Target, a glutaredoxin domain-containing protein from Bacillota: MLEVYIKEGCPYCEKQLEVFKRKNLEYKLYNVSVDPEALKRAREEYKADKVPVVVEDGAVKNIGFGGGG

Starting antibody Fv, with heavy (HC) and light (LC) chains each numbered sequentially: VH: EVKLDETGGGLVQPGRPMKLSCVASGFDFDEAYFNWVRQSPEKGLEWVAQINPEEELHETYYSDSVKGRFTISRDDSKSSVYLQMNNLRVEDMGIYYCTGFHGDKQYWGQGTSVTVSS VL: DVVMTQTPLSLPVSLGDQASISCRSSQSFSDFDDSNGLRWYLQKPGQSPKVLIYKVSNRASGVPDRFSGSGSGTDFTLKISRVEAEDLGVYFCSQHHNFRETFGGGTKLEIK

Backbone model:
Amino acid sequence: MLEVYIKEGCPYCEKQLEVFKRKNLEYKLYNVSVDPEALKRAREEYKADKVPVVVEDGAVKNIGFGGGG
Amino acid sequence: EVKLDETGGGLVQPGRPMKLSCVASGFDFDEAYFNWVRQSPEKGLEWVAQINPEEELHETYYSDSVKGRFTISRDDSKSSVYLQMNNLRVEDMGIYYCTGFHGDKQYWGQGTSVTVSS
Amino acid sequence: DVVMTQTPLSLPVSLGDQASISCRSSQSFSDFDDSNGLRWYLQKPGQSPKVLIYKVSNRASGVPDRFSGSGSGTDFTLKISRVEAEDLGVYFCSQHHNFRETFGGGTKLEIK
């Protein structure tokens, strides 16, 4: 199961989502700007210091997009 | 040992094209991001373009000063990055560096000189 | 666009001095975890830039611990605790924002 963690106003996140749509990939979206549990998972469980965070089957696949985030 | 080796620079007249090449080795080319950065005495260091890895669909980004005139590309099978520069202007002259990002590490080539003069 | 302003333009020192270089951005970067892509580089004469510091304060591999980076918001500083001859050259900062990278104008560290 593909999951993506984003925040509001993040242009890197927008591009990540565009890539998922162009690849016709299904994913579950978590918005850390409005979801405290998602924010906690991203920071503490996945050790992310930026967004987007892509998780597949409970393992971090990538942090950031385009060399940023 | 990481190596980024730029070629293709030289003297060119305004309005003419030029193509730069960069061959990379010593890190995972397929996962890496690549950029061209140029340097001139008048403008200092100036980012030109970026190309993302295949996982990010080889997305490209350009500075406003070159958008529509320059095209960055990559051939992953040859571990190579290119910059096609069309309609060159005097303000495009400088040393062009190929840079690579893999993880938190950034690598720079030695640069290739582009002189735009009539 | 983000503008990165470096001060001073030139910094004359004696060997063994402490040196401090400032980089200020035109925009504050409000990130997920306050991290950002602020980098510091040293360019020695006839060479390409080399990364010294990434993510504001992390030293790149092989960079001596006399180099330290700090800052947040719009204000960032590179410090060299004891300048050595190999540290002379031009220092640049850079920031990555909205798919663009911008560089500071440079600070020349030179002997008095």

All structures and effects on binding described here were computed by a structure prediction model, and none was measured in a laboratory.

## Mutant 1

HC G103L was predicted to strengthen binding and became the running best. Neither glycine nor leucine at this CDR-H3 position made steady contact with the target, so the benefit was probably indirect. Elsewhere, HC Phe101 came to rest on target Gly67, and LC Asp33 gained a salt bridge to target Lys7.

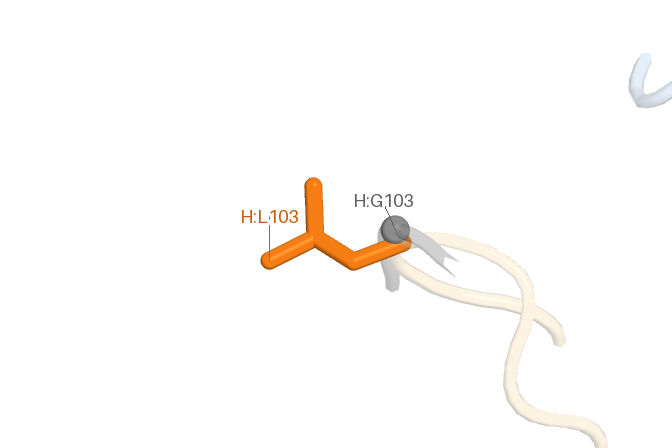
HC G103L, with the old side chain gray and the new one orange; target residues, blue in close-ups, are too distant to appear. In every panel, a dashed line is a polar contact in that particular model; the text follows the consensus of the predictions, so the two can differ.

## Mutant 2

With HC N52W, computed binding went down sharply. Asn52 in CDR-H2 had only grazed target Phe65 and Gly66, and the mutant could not be placed reliably on the target. The position may have had too little room for an indole ring.

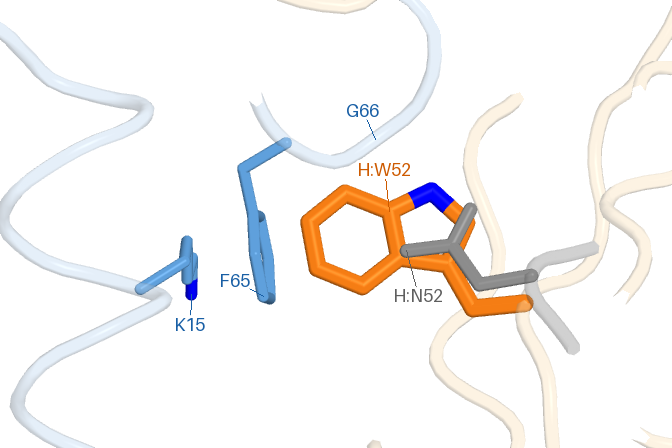
HC N52W with target Lys15, Phe65 and Gly66.

## Mutant 3

LC S35R left predicted binding about the same and was not kept. Ser35 in CDR-L1 had lain against target Gly68 and Gly69, hydrogen-bonding to the latter's backbone. Arginine instead reached target Tyr12, near the like charge of Lys50, and LC Asp31 lost its salt bridge to target Arg43. The new packing may have offset these costs.

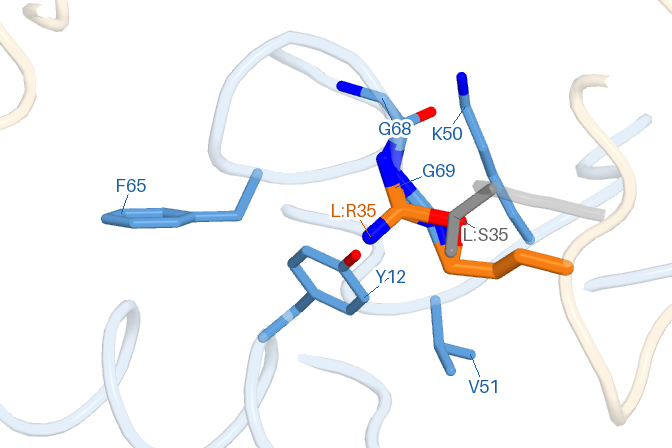
LC S35R with target Tyr12, Lys50, Gly68 and Gly69.

## Mutant 4

LC S35N+H96F came out level in the prediction, and the running best stood. Asn35 shifted to target Asp49, while Phe96 in CDR-L3 touched target Tyr12 and Gly68 but lacked histidine's hydrogen bond to Tyr12. LC Asp33 left target Lys7 and took over the salt bridge to Arg43 from LC Asp31.

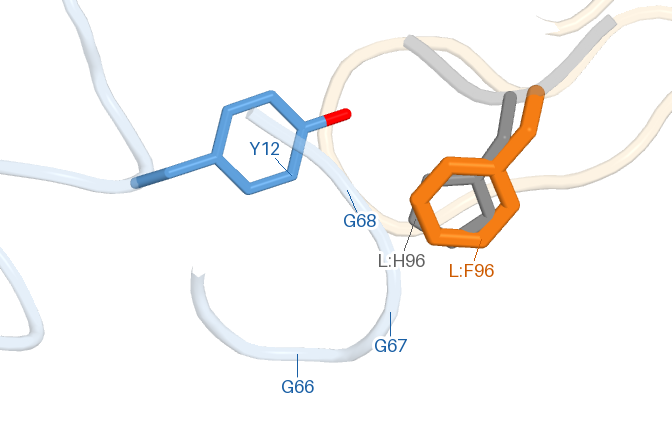
LC H96F with target Tyr12 and Gly66 to Gly68.

## Mutant 5

HC Y33K+E56M was a far poorer predicted binder. Tyr33 in CDR-H1 had covered target Gly66 and Gly67, whereas lysine scarcely reached this loop. Met56 in CDR-H2 still met target Phe65 but lost glutamate's hydrogen bond to the Gly66 backbone, and HC Gln50 lost its bond there too. Either mutation could have been responsible.

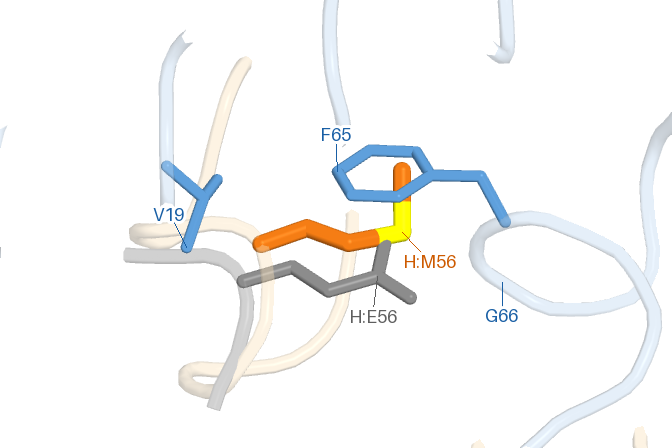
HC E56M with target Val19, Phe65 and Gly66.

## Mutant 6

HC E56Y + LC D33E was expected to reduce affinity greatly. Tyr56 exchanged the hydrogen bond to target Gly66 for bonds to Gln16 and Asn62, while LC Glu33 failed to keep the salt bridge to target Lys7. The new hydrogen bonds apparently did not make up for what was lost.

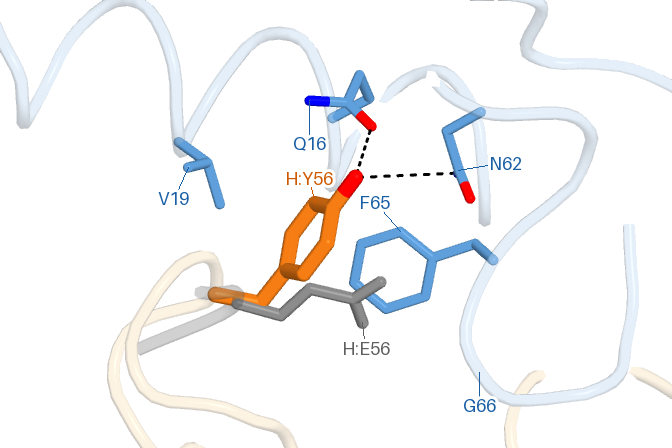
HC E56Y with target Gln16, Val19, Asn62, Phe65 and Gly66.

## Mutant 7

HC Y33W made little difference to computed binding, leaving the running best as it was. Tryptophan covered target Gly66 and Gly67 as tyrosine had. Glycines leave their backbone open to a flat ring, and either aromatic residue seemed to serve.

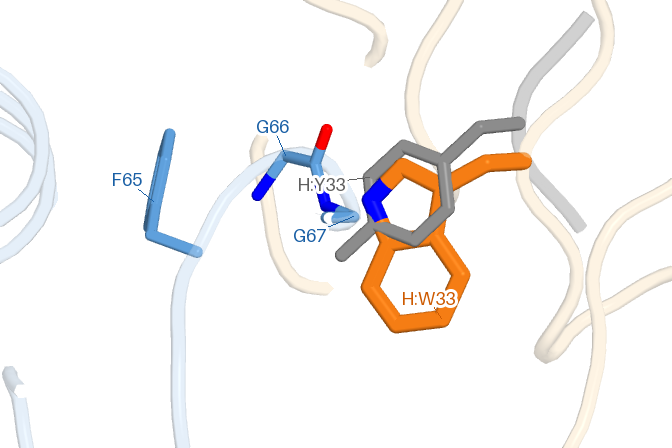
HC Y33W with target Phe65, Gly66 and Gly67.

## Mutant 8

LC F32M+N98G+F99L came out behind in the prediction. Met32 in CDR-L1 kept the packing around target Leu39, Arg43 and Ala48 to Val51, but lost a backbone hydrogen bond to Lys7. In CDR-L3, Gly98 gave up contact with target Pro11, and Leu99 with target Phe65. The cost could not be assigned to any one mutation.

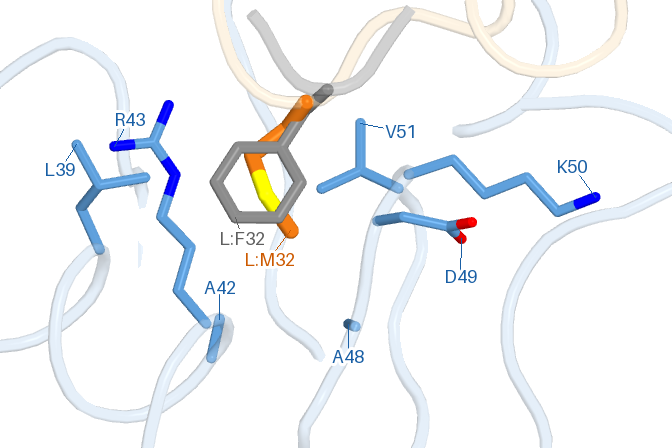
LC F32M with target Leu39, Arg43 and Ala48 to Val51.

## Mutant 9

HC L57F + LC F32L+F99Y was predicted to weaken binding severely. HC Leu57 in CDR-H2 had rested on the target helix at Val19 and Arg22, and both LC phenylalanines had been well packed. No dependable complex emerged, so contacts could not explain the loss.

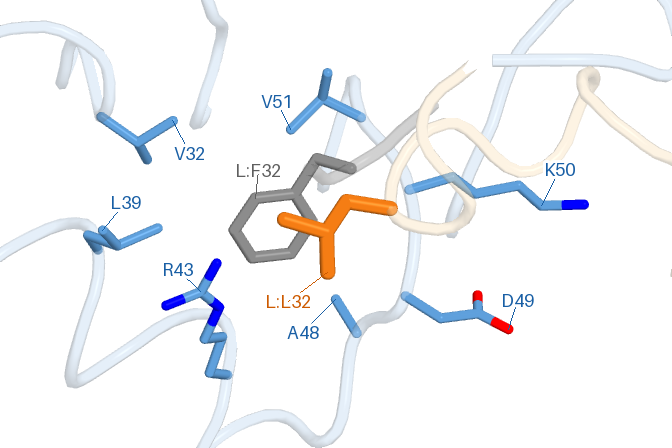
LC F32L laid onto the earlier design's pose, with target Val32, Leu39, Arg43 and Ala48 to Val51.

## Mutant 10

Computed binding went down with HC E55S + LC S30R+S35P. Ser55 in CDR-H2 lost the salt bridge and backbone hydrogen bond to target Lys23. In CDR-L1, Arg30 only brushed target Glu8, and Pro35 lacked serine's hydrogen bond to target Gly69. These unreplaced polar contacts were a plausible cause.

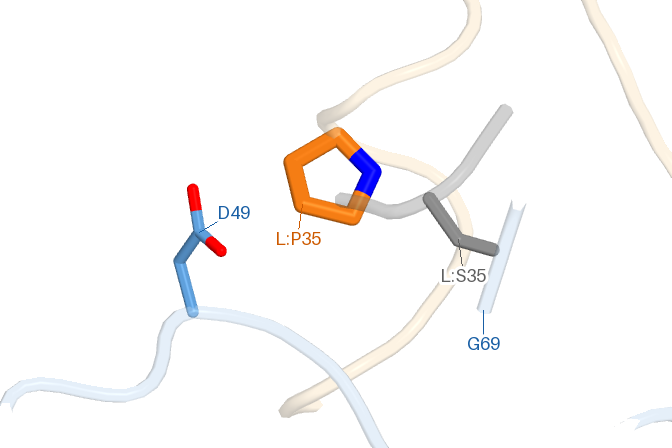
LC S35P with target Asp49 and Gly69, the old binder laid onto the new pose.

## Mutant 11

HC Y33M+N52A fell far behind in the prediction. Met33 only skimmed target Gly66 and Gly67, Ala52 made no steady contact, and HC Gln50 lost its hydrogen bond to target Gly66. The resemblance to mutant 5 suggested that HC position 33 needed a ring, although neither mutant tested this alone.

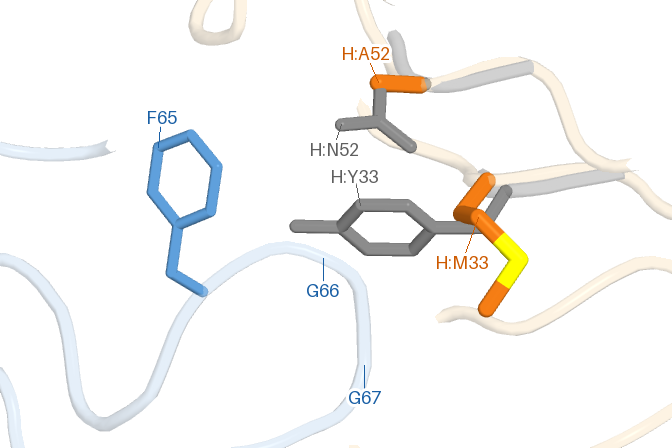
HC Y33M+N52A with target Phe65, Gly66 and Gly67.

## Mutant 12

HC N52D+F101Y + LC S35K was a poorer predicted binder. HC Asp52 and Tyr101 made much the same contacts as their predecessors, while LC Lys35 let go of target Gly68 and Gly69. Mutant 3 had tolerated that loss, so the contacts offered no clear explanation.

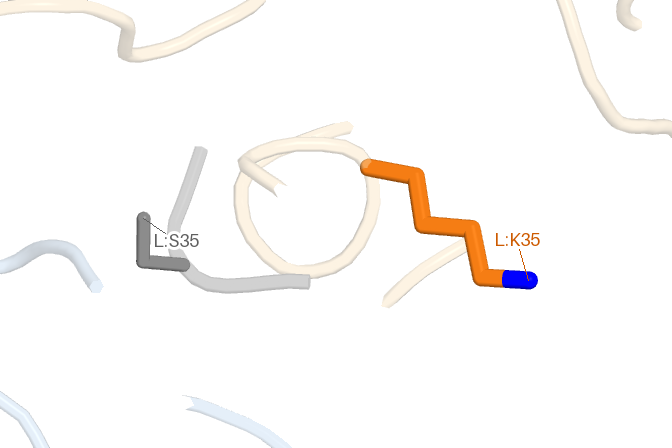
LC S35K, the old binder laid onto the new pose, with no target residue near enough to draw.

## Mutant 13

HC F101Q + LC D31S was expected to enhance affinity, and both mutations joined HC G103L in the running best. Where Phe101 in CDR-H3 had simply leaned on target Gly67, glutamine hydrogen-bonded to its backbone. In CDR-L1, the salt bridges from Asp31 to target Arg43 and from Asp33 to target Lys7 disappeared, and the backbones of LC Ser30 and Ser31 bonded to that lysine instead. Either loop, or both, may have supplied the gain.

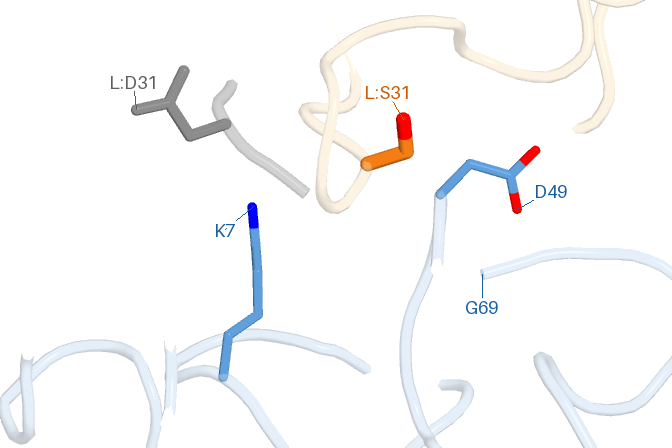
LC D31S with target Lys7, Asp49 and Gly69, the old binder laid onto the new pose.

## Mutant 14

With HC Y33W + LC F32L+F99L, computed binding went up, and all three mutations were carried forward. HC Trp33 still covered target Gly66 and Gly67. LC Leu32 gave up packing on target Val32, Leu39, Ala42 and Arg43 but stayed against Ala48 to Val51, and its backbone formed hydrogen bonds to Arg43 and Asp49. LC Leu99 kept hold of target Pro11, Tyr12 and Lys15, while LC His96 gained hydrogen bonds to target Tyr12 and Gly66.

The smaller leucines may have let the loops settle into better backbone contact. Each mutation had already appeared in a neutral or poorer mutant, which suggested that context mattered.

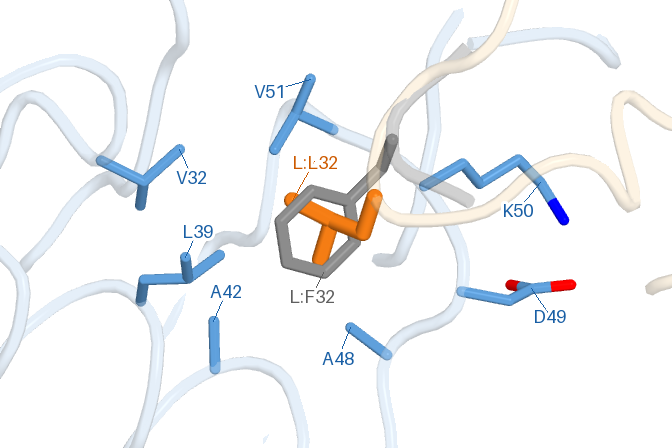
LC F32L with target Val32, Leu39, Ala42 and Ala48 to Val51.

## Mutant 15

HC N52F+E56L + LC L32Y was predicted to weaken binding greatly. The mutant had no reliable placement from which to read new contacts. It added bulk at HC 52, removed the HC Glu56 carboxylate that bonded to target Gly66, and enlarged the residue against target Ala48 to Val51. Any of these changes might have contributed.

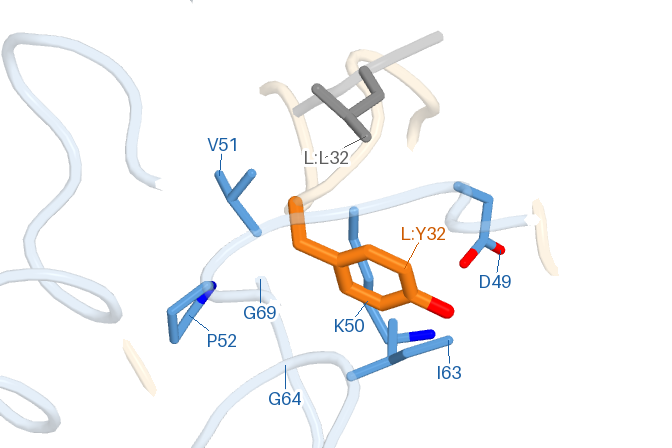
LC L32Y laid onto the earlier design's pose, with target Asp49 to Pro52.

## Mutant 16

HC E56I was a far poorer predicted binder, and its position on the target was uncertain. Glu56 had both lain against target Phe65 and hydrogen-bonded to the Gly66 backbone. Branched, nonpolar isoleucine could not supply that bond, whose loss would also fit the earlier mutants at this position.

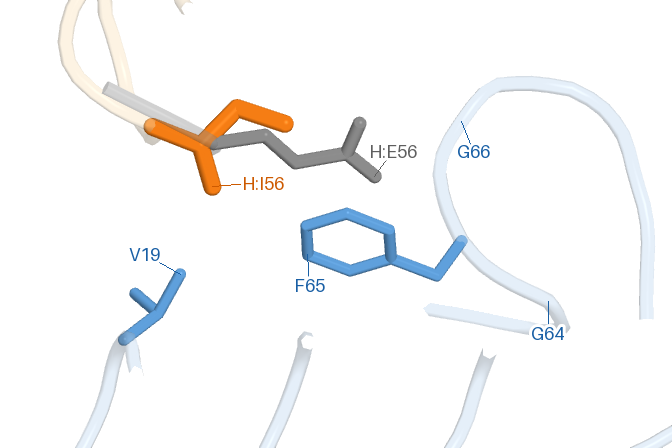
HC E56I laid onto the earlier design's pose, with target Val19 and Gly64 to Gly66.

## Mutant 17

LC S35Q was expected to reduce affinity and was not kept. By this stage LC Ser35 had no steady contact with the target, and glutamine made none either, leaving the result unexplained.

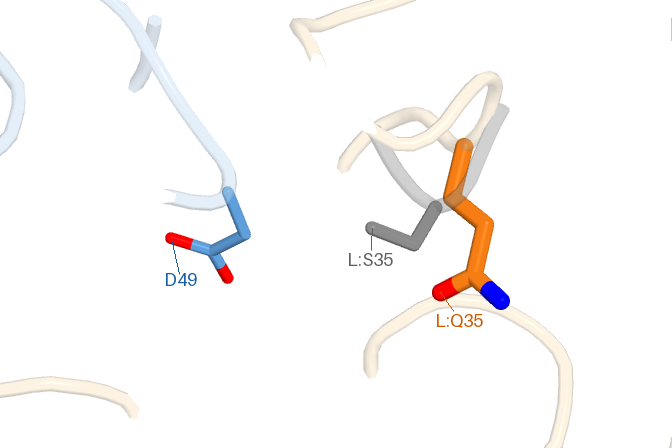
LC S35Q with target Asp49.

## The design and its interface

The best design overall was mutant 14, which carried HC Y33W+F101Q+G103L and LC D31S+F32L+F99L. It came out far ahead of the starting antibody in the prediction, with a confidently modelled interface.

Final sequence: VH: EVKLDETGGGLVQPGRPMKLSCVASGFDFDEAWFNWVRQSPEKGLEWVAQINPEEELHETYYSDSVKGRFTISRDDSKSSVYLQMNNLRVEDMGIYYCTGQHLDKQYWGQGTSVTVSS VL: DVVMTQTPLSLPVSLGDQASISCRSSQSFSSLDDSNGLRWYLQKPGQSPKVLIYKVSNRASGVPDRFSGSGSGTDFTLKISRVEAEDLGVYFCSQHHNLRETFGGGTKLEIK

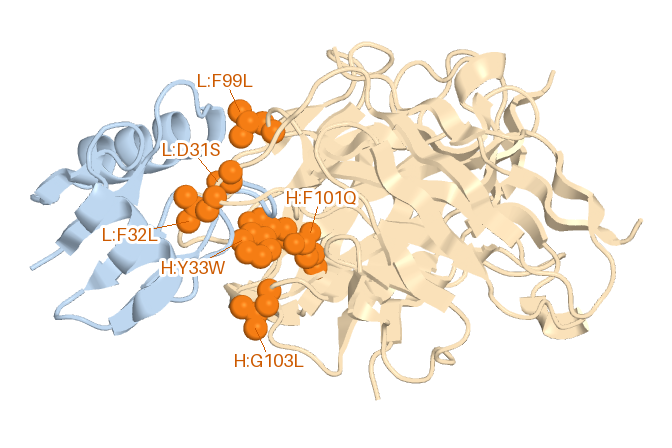
The final complex, with the target pale blue, the binder pale orange and side chains that differ from the start as orange spheres.

The predictions favored a binder that engaged the exposed backbone of the target's glycine-rich tail. This meant an aromatic ring at HC 33 over target Gly66 and Gly67, with hydrogen bonds from HC Gln50, HC Glu56, HC Gln101 and LC His96. Leucines provided the surrounding packing: HC 57 on the target helix at Val19, Arg22 and Lys23, LC 32 on target Ala48 to Val51, and LC 99 on target Pro11, Tyr12 and Lys15. The CDR-L3 backbone also held target Tyr12, and LC Lys55 paired with target Asp49. Leucine at HC 103 helped without steady contact, whereas the other retained mutations showed a benefit only in combination.

The clearest changes to avoid were isoleucine in place of HC Glu56 and tryptophan in place of HC Asn52, and every other mutant that altered either residue also lowered predicted binding. Removing the ring at HC 33 was disfavored as well, though only tested alongside other mutations, and no mutant that replaced the small LC Ser35 came out ahead.